# Nanobody edits at the interface with a DUF4177 domain-containing protein

The target is a DUF4177 domain-containing protein from unclassified Chloroflexota.

Target sequence: MVIKQDYGILTYYPGSETWVITFVSTTKEQNLEHRATASAGGVQEAVLEVLRLLGERGWEVFQVDGYIERDYPVYHLRRAVR

Starting nanobody, numbered sequentially along the chain: EVQLVESGGGLVQPGGSLRLSCAASGFTDPIVNGAWFRQAPGKEREGVSGINTLLSSTYYADSVKGRFTISSDNAKNTVYLQMNSLRPEDTAVYYCARLNFWRPGYLSPNDVDYWGKGTLVTVSS

Co-folded model of the target and the binder:
């Protein structure tokens, strides 16, 4: 059985006063940039919230890339196409 | 066929109100990044308001803050612009748009992948 899927990539990096979280996907219409201020939970809390919201739209993380040379993880997401 | 269809434009007196609607059809998903732009005669098309329904984030141009409110109804795949306290300088063709990238604090025509045909709003005595 072949399941068609949308794919997306979530990345984040520090900006001048905020963290910048980006999500780019094959659907285009869910592409976004989100700016998060460091807080008690920090950037991980902001990333988890964006992931939670994407999950409500059917996205799931299936791979996280973390290399020694990379500064920040890259999240790979998928969502089944109906 | 992918379409954005605006409605709700018309003639209104200064100080009046109008509610613009933008119905989306032919898209696989409900609109996440919706926006309104406007173009007055002899001027460039400018961003008015935008909404990202994933982040529950909105944008308003300084000229319309406090007077206009953007909202959406995901079940109807429709984006709305409530325009209150209308002024003659609000006279323009208003275009619904879907953004292919949501950017906080900023609307650019370069981020639009689908435009509506426009609806005329005239604010005049």
């Amino acid at each position: 059985m072949v399941i068609k899927q949308d794919y997306g990539i979530l990345t984040y990096y520090p900006g001048s006063e905020t963290w910048v979280i980006t999500f780019v996907s094959t659907t285009k219409e869910q592409n976004l940039e989100h700016r998060a201020t460091a807080s008690a939970g920090g950037v991980q809390e902001a990333v988890l919230e964006v992931l939670r919201l994407l999950g409500e739209r059917g996205w799931e993380v299936f791979q996280v890339d973390g290399y020694i040379e990379r500064d920040y993880p890259v999240y790979h997401l998928r969502r089944a196409v109906r | 066929e992918v379409q954005l269809v605006e409605s709700g434009g018309g003639l209104v007196q200064p100080g009046g109100s109008l509610r613009l609607s933008c119905a989306a059809s032919g898209f696989t998903d409900p609109i996440v990044n919706g926006a309104w732009f406007r173009q007055a005669p002899g001027k460039e098309r400018e961003g008015v308001s935008g909404i990202n329904t994933l982040l529950s984030s909105t944008y308003y141009a300084d000229s319309v803050k406090g007077r206009f409110t953007i909202s959406s109804d995901n079940a109807k795949n429709t984006v709305y612009l409530q325009m209150n306290s209308l002024r003659p300088e609000d006279t323009a063709v208003y275009y619904c748009a879907r953004l292919n990238f949501w950017r906080p604090g900023y609307l650019s025509p370069n981020d639009v992948d689908y435009w509506g045909k426009g609806t005329l709003v005239t604010v005049s005595s």

All structures and effects described here come from computational prediction of the interface, not from measurement.

## CDR1 and CDR2 along target residues 29–34

Round 1 combines the binder edits D29→I, L55→S and N100→S. D29 forms a salt bridge with target R79 while lying near the like-charged target E29, L55 rests against target L32 and H34, and the backbone of N100, in CDR3, hydrogen-bonds to target N31. The variant is predicted to bind far worse than the starting design, which remains the reference (the best design so far). It has no reliable pose, so its contacts are unknown. Losing the charge pair or the leucine's packing could each contribute.

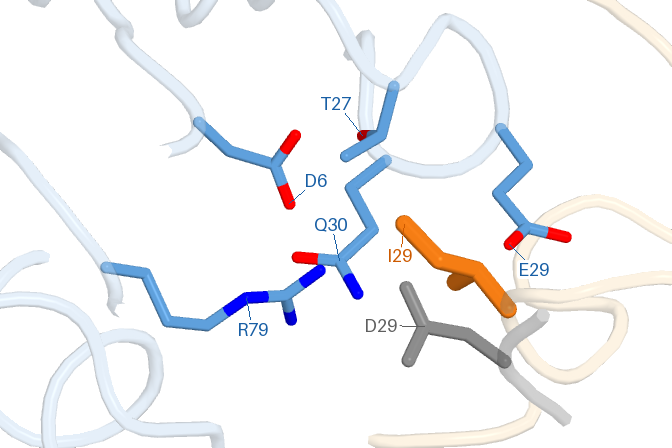
D29→I overlaid on the earlier design's pose near target E29, Q30 and R79, with the old side chain gray, the new one orange and target residues blue. Each close-up shows one of several predicted models, with close polar atoms joined by dashes; the text follows the consensus of the predictions, so the two can differ.

Round 2 pairs L55→S with D113→Q. L55 covers target L32 and H34, whereas D113, in CDR3, only grazes target K28. The pair is predicted to weaken binding greatly, leaves no dependable pose and is dropped. Serine, which offers a leucine neighbor little nonpolar surface, is the likelier cause, although it is not tested alone.

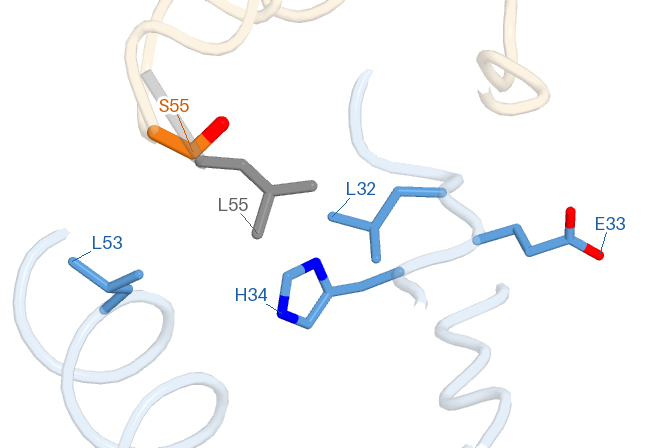
L55→S overlaid on the earlier pose, beside target L32, H34 and L53.

Round 3 makes V32→I and N33→K in CDR1. V32 lies against target Q30, and N33 hydrogen-bonds to the backbone of target E29 and N31. These edits are predicted to impair binding severely and are not kept. The binder cannot be placed with confidence. A long lysine may be unable to reproduce the short-range bonds of an amide, but the added bulk of isoleucine could also matter.

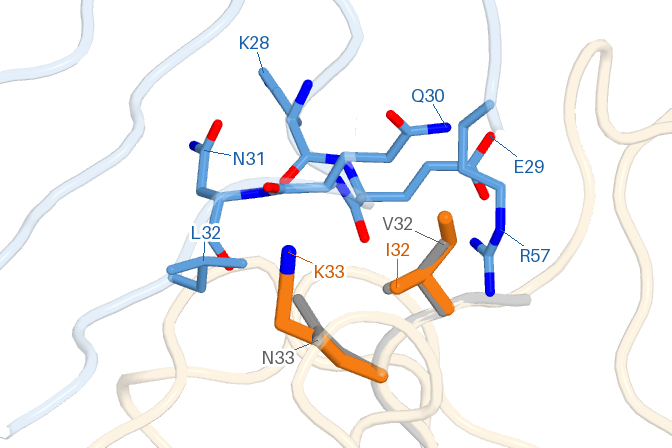
V32→I and N33→K superposed on the earlier pose, with target E29, Q30 and N31.

## CDR3 on the target strands and CDR2 at the helix

Round 4 introduces P104→D in CDR3, where the proline sits against target E33 and R35. The edit is predicted to improve binding, and the variant becomes the reference. D104 makes a main-chain hydrogen bond with the backbone of target E33, bonds to target H34 and the backbone of target R35, and packs against those last two residues. Neighboring binder R103 gains a salt bridge with target E33. Proline lacks a backbone NH, so replacing it probably lets CDR3 pair further along the target strand, while aspartate adds hydrogen-bond acceptors.

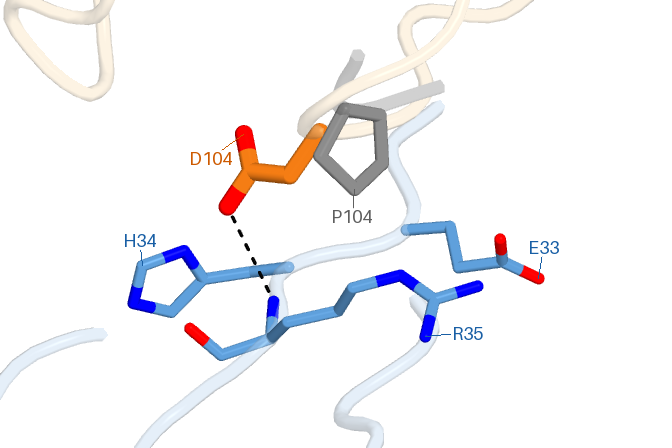
P104→D with target E33, H34 and R35.

Round 5 applies T53→E, L54→D and F101→L. In CDR2, T53 hydrogen-bonds to target R57, and binder L54 nestles among target L32, L53, L54 and R57. In CDR3, F101 lies across target V24, N31, L32 and E33. This design is predicted to bind much worse, has no settled pose and is set aside. Putting a carboxylate among leucines is plausibly costly, as is removing the phenyl ring, but the effects cannot be separated.

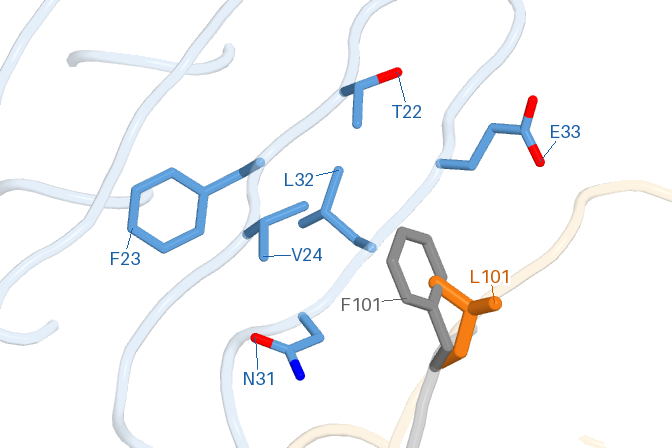
F101→L with target V24 and N31–E33.

Round 6 combines L54→Y, F101→Y and D104→S. Binder L54 occupies the target's leucine patch, F101 covers target V24 and N31–E33, and D104 bonds along target E33–R35. Together the edits are predicted to diminish binding sharply, so the reference stands. No trustworthy pose emerges. The tyrosines may be too large or polar for these sites, and serine may not reach the aspartate's partners.

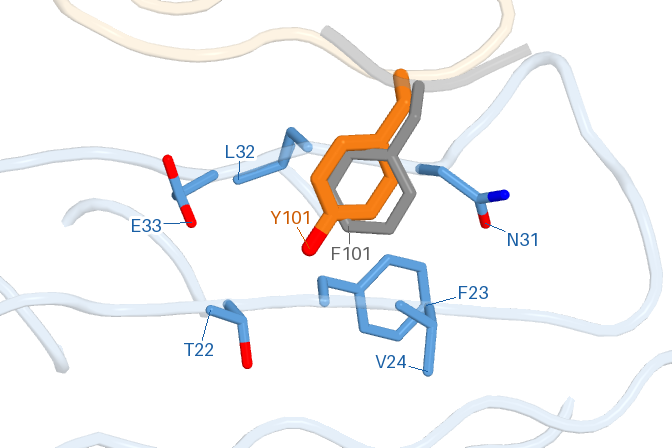
F101→Y beside target T22, V24 and N31–E33.

Round 7 tests L54→G, F101→I and R103→K. The original residues contact the target's leucine patch, the strand surface around target V24 and, through a salt bridge, target E33, respectively. The variant is predicted to bind far worse and is discarded. With its placement uncertain, lost packing is only a likely explanation: glycine has no side chain, and isoleucine has no flat ring. Lysine keeps the charge but changes its geometry.

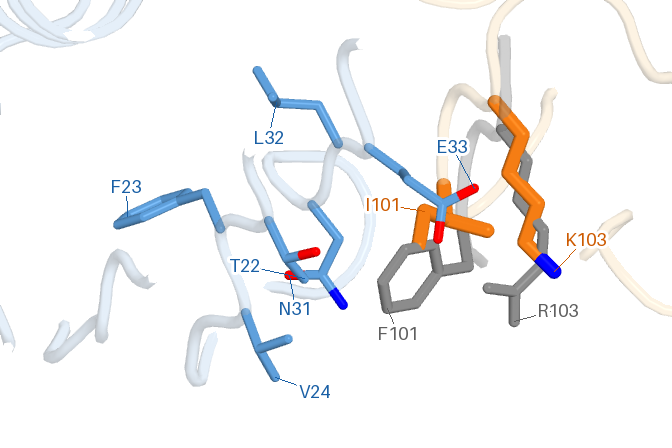
F101→I and R103→K with target V24, N31 and E33.

Round 8 makes R103→M alone, replacing the arginine that lies against target E33 and pairs with its charge. The edit is predicted to weaken binding greatly and is not retained. There is no reliable pose to inspect. Methionine is long and flexible but neutral, which suggests that this position needs the arginine's charged, hydrogen-bonding tip.

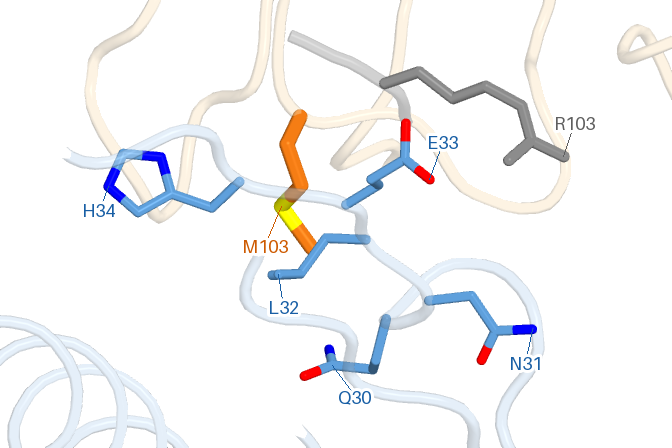
R103→M overlaid on the earlier pose, near target L32, E33 and H34.

Round 9 joins N100→Q with W102→V. In the reference, N100 only skims target K28, E29 and N31, while W102 pairs its backbone with those of target N31 and E33 and leans on target L32. The combination is predicted to impair binding heavily, gives no convincing pose and is dropped. Valine may cover target L32 too poorly to support the pairing, though the longer glutamine could share responsibility.

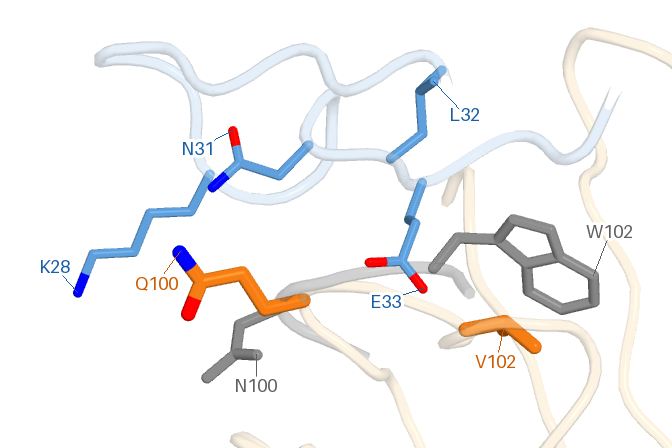
N100→Q and W102→V superposed on the earlier pose, with target K28 and N31–E33.

Round 10 makes T53→D, L54→Y and R103→Y. T53 bonds to target R57, binder L54 sits on the adjoining target leucines, and R103 pairs with target E33. The result is predicted to bind much worse, and the reference is unchanged. Its contacts cannot be resolved. Given round 8, losing the arginine might suffice, so little can be concluded about the CDR2 edits.

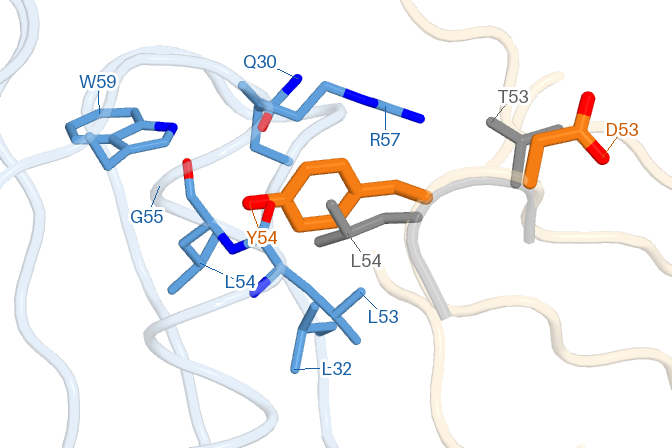
T53→D and L54→Y overlaid on the earlier pose, with target L32, L53, L54 and R57.

Round 11 tests L55→W, at the leucine that touches target L32 and H34. This edit is predicted to diminish binding greatly and is rejected. The tryptophan still meets target L32 but trades target H34 for V50 and L53 in the target helix. Binder T53 loses its backbone hydrogen bond to target R57, and D104 no longer packs against target H34. The large ring appears to fit only by displacing nearby parts of the interface.

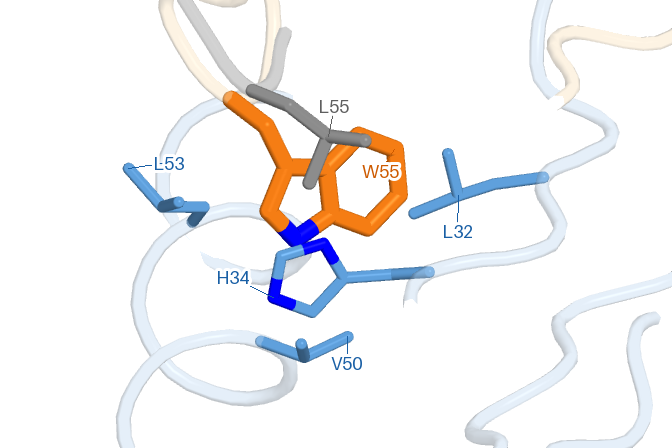
L55→W among target L32, H34, V50 and L53.

Round 12 changes CDR3 with R98→N, F101→V and D104→Y. In the reference, R98 makes marginal contact with target E29, F101 covers target V24 and N31–E33, and D104 bonds along target E33–R35. The variant is predicted to bind far worse and is not carried forward. It has no dependable pose. Reduced packing at 101 and a bulky ring replacing the carboxylate at 104 are both plausible causes.

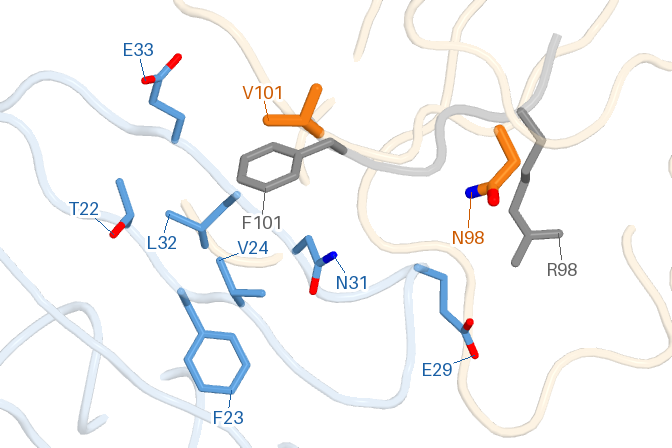
R98→N and F101→V with target V24, E29 and N31–E33.

## The charged rim and the central strand

Round 13 pairs P30→D in CDR1 with Y106→R in CDR3. Neither original residue touches the target consistently. The pair is predicted to boost binding, and both edits join D104 in the new reference. D30 still has no stable partner, and R106 only brushes target E33, so direct contacts do not explain the gain. Longer-range attraction or altered loop flexibility may contribute.

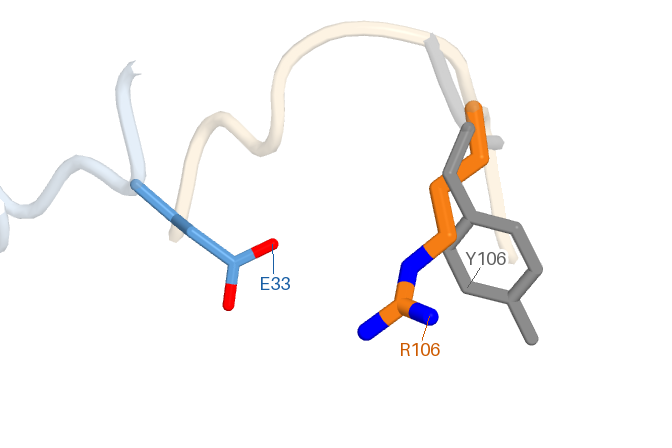
Y106→R near target E33.

Round 14 combines T28→D, L55→V and W102→F. T28, in CDR1, has no persistent target contact, L55 lies on target L32 and H34, and W102 pairs with the backbone of target N31 and E33 while touching target L32. These edits are predicted to strengthen binding, and all enter the reference.

V55 and F102 preserve their predecessors' contacts. D28 hydrogen-bonds to target Q30 and forms a salt bridge with target R79. Binder D30 now also pairs with target R79, and engages target R57 through packing and a backbone hydrogen bond. In exchange, D29 loses its salt bridge with target R79, and T53 its side-chain bond to target R57. A better match between acidic CDR1 and the target's arginines is a reasonable explanation, but no edit can be credited individually.

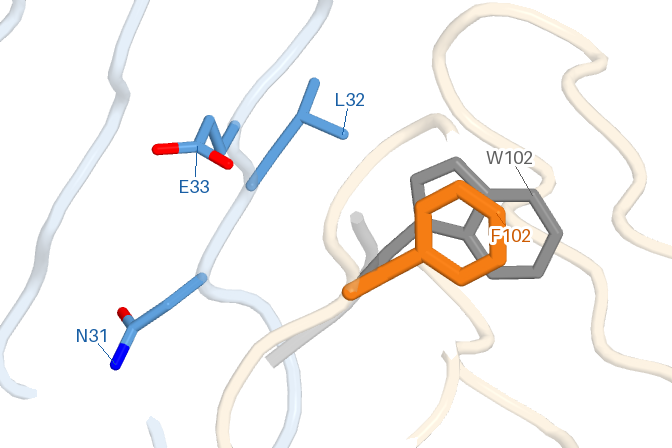
W102→F with target N31, L32 and E33.

Round 15 makes F102→Y, at the phenylalanine that rests on target L32 and shares backbone bonds with target N31 and E33. Predicted binding is essentially unchanged, and the reference keeps F102. Tyrosine makes the same contacts, suggesting that its hydroxyl is accommodated without adding anything useful.

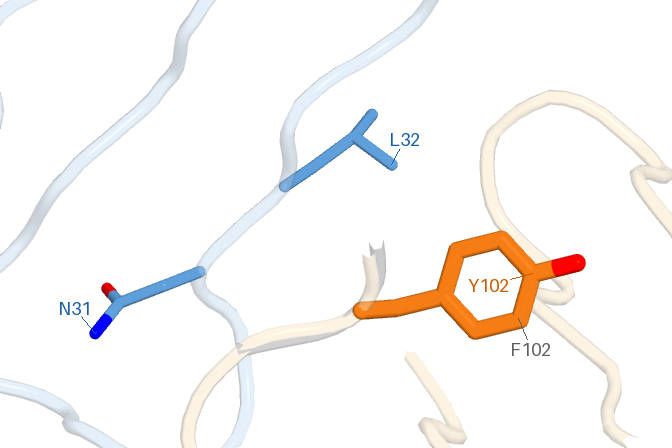
F102→Y beside target N31 and L32.

Round 16 tests F101→Q. In the reference, this phenylalanine spans target T22, V24, N31, L32 and E33. The edit is predicted to impair binding severely and is discarded. Glutamine retains packing only with target N31 and L32, and binder N100 loses hydrogen bonds that it makes to target N31 in the reference. Binder D113 is no longer close to the like-charged target E29, but any relief does not compensate. The phenyl ring probably bridges the target strands and steadies the neighboring CDR3 backbone.

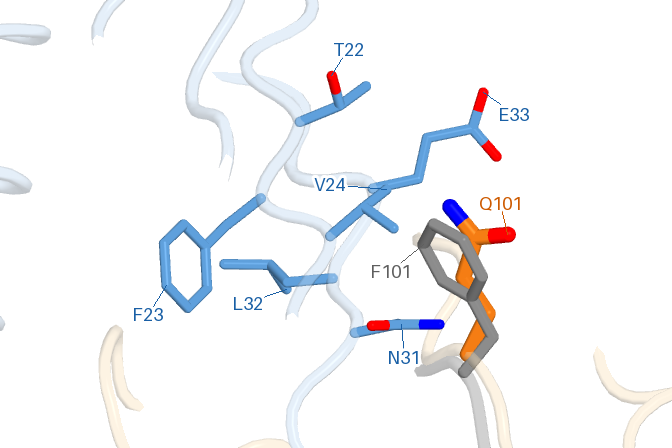
F101→Q with target T22, V24 and N31–E33.

Round 17 combines N100→Q and F102→I. N100 bonds to target N31 through both backbone and side chain, and F102 pairs with target N31 and E33 while covering target L32. The variant is predicted to bind much worse, leaving the reference in place. Q100 keeps only a glancing contact with target N31, as does I102 with target E33. Binder V32 gains packing against target Q30, but D28 loses its salt bridge with target R79 and D30 its hold on target R57. Disrupted strand pairing seems to spread to CDR1. As in round 9, the glutamine and the loss of the aromatic ring cannot be told apart as causes.

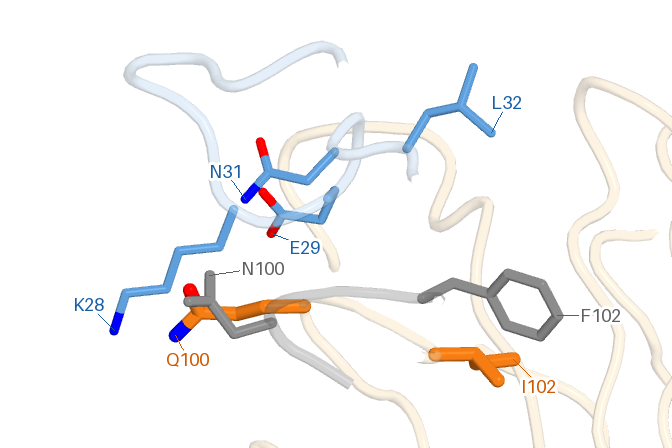
N100→Q and F102→I near target E29, N31 and L32.

## The leucine patch on the target helix

Round 18 introduces L54→R in CDR2, where the binder's leucine sits against target L53, L54 and R57. The edit is predicted to weaken binding greatly and is not adopted. No reliable pose results. Arginine would bring a positive charge onto a nonpolar patch beside target R57, probably incurring both desolvation and repulsion.

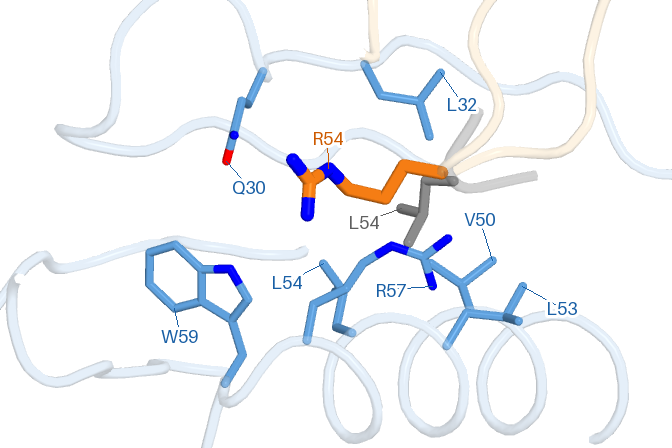
L54→R overlaid on the earlier pose, with target L53, L54 and R57.

## The whole interface

The best design is the round 14 reference, carrying T28→D, P30→D, L55→V, W102→F, P104→D and Y106→R. It is predicted to bind far better than the starting design, with moderate confidence in the modelled interface.

Final sequence: EVQLVESGGGLVQPGGSLRLSCAASGFDDDIVNGAWFRQAPGKEREGVSGINTLVSSTYYADSVKGRFTISSDNAKNTVYLQMNSLRPEDTAVYYCARLNFFRDGRLSPNDVDYWGKGTLVTVSS

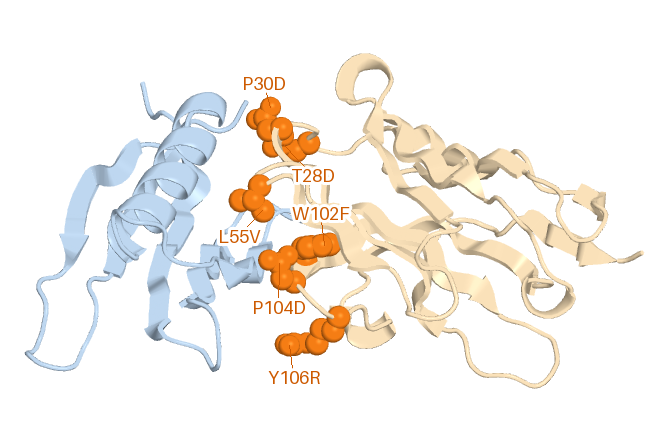
The final complex, with the target pale blue, the binder pale orange and side chains that differ from the start as orange spheres.

The predictions favor a binder whose CDR3 pairs its backbone with the target's N31–R35 strand. That arrangement uses asparagine at 100, phenylalanine at 101 reaching across to target T22 and V24, an aromatic ring at 102 over target L32, and aspartate rather than proline at 104. Arginine at 103 matches the charge of target E33, as does R106 in the final model.

In CDR2, they favor leucine at 54 against the target helix and a modest aliphatic side chain, valine or leucine, at 55. In CDR1, the favored design keeps N33 bonded to the target backbone and places aspartates at 28 and 30 against target R79, with D30 also reaching target R82. Those aspartates are tested only alongside other edits.

The clearest things to avoid, each predicted to weaken binding on its own, are arginine at binder position 54, tryptophan at 55, glutamine at 101 and methionine at 103. Combined edits also cast doubt on serine at 55, glutamine at 100 and aliphatic replacements for the rings at 101 and 102.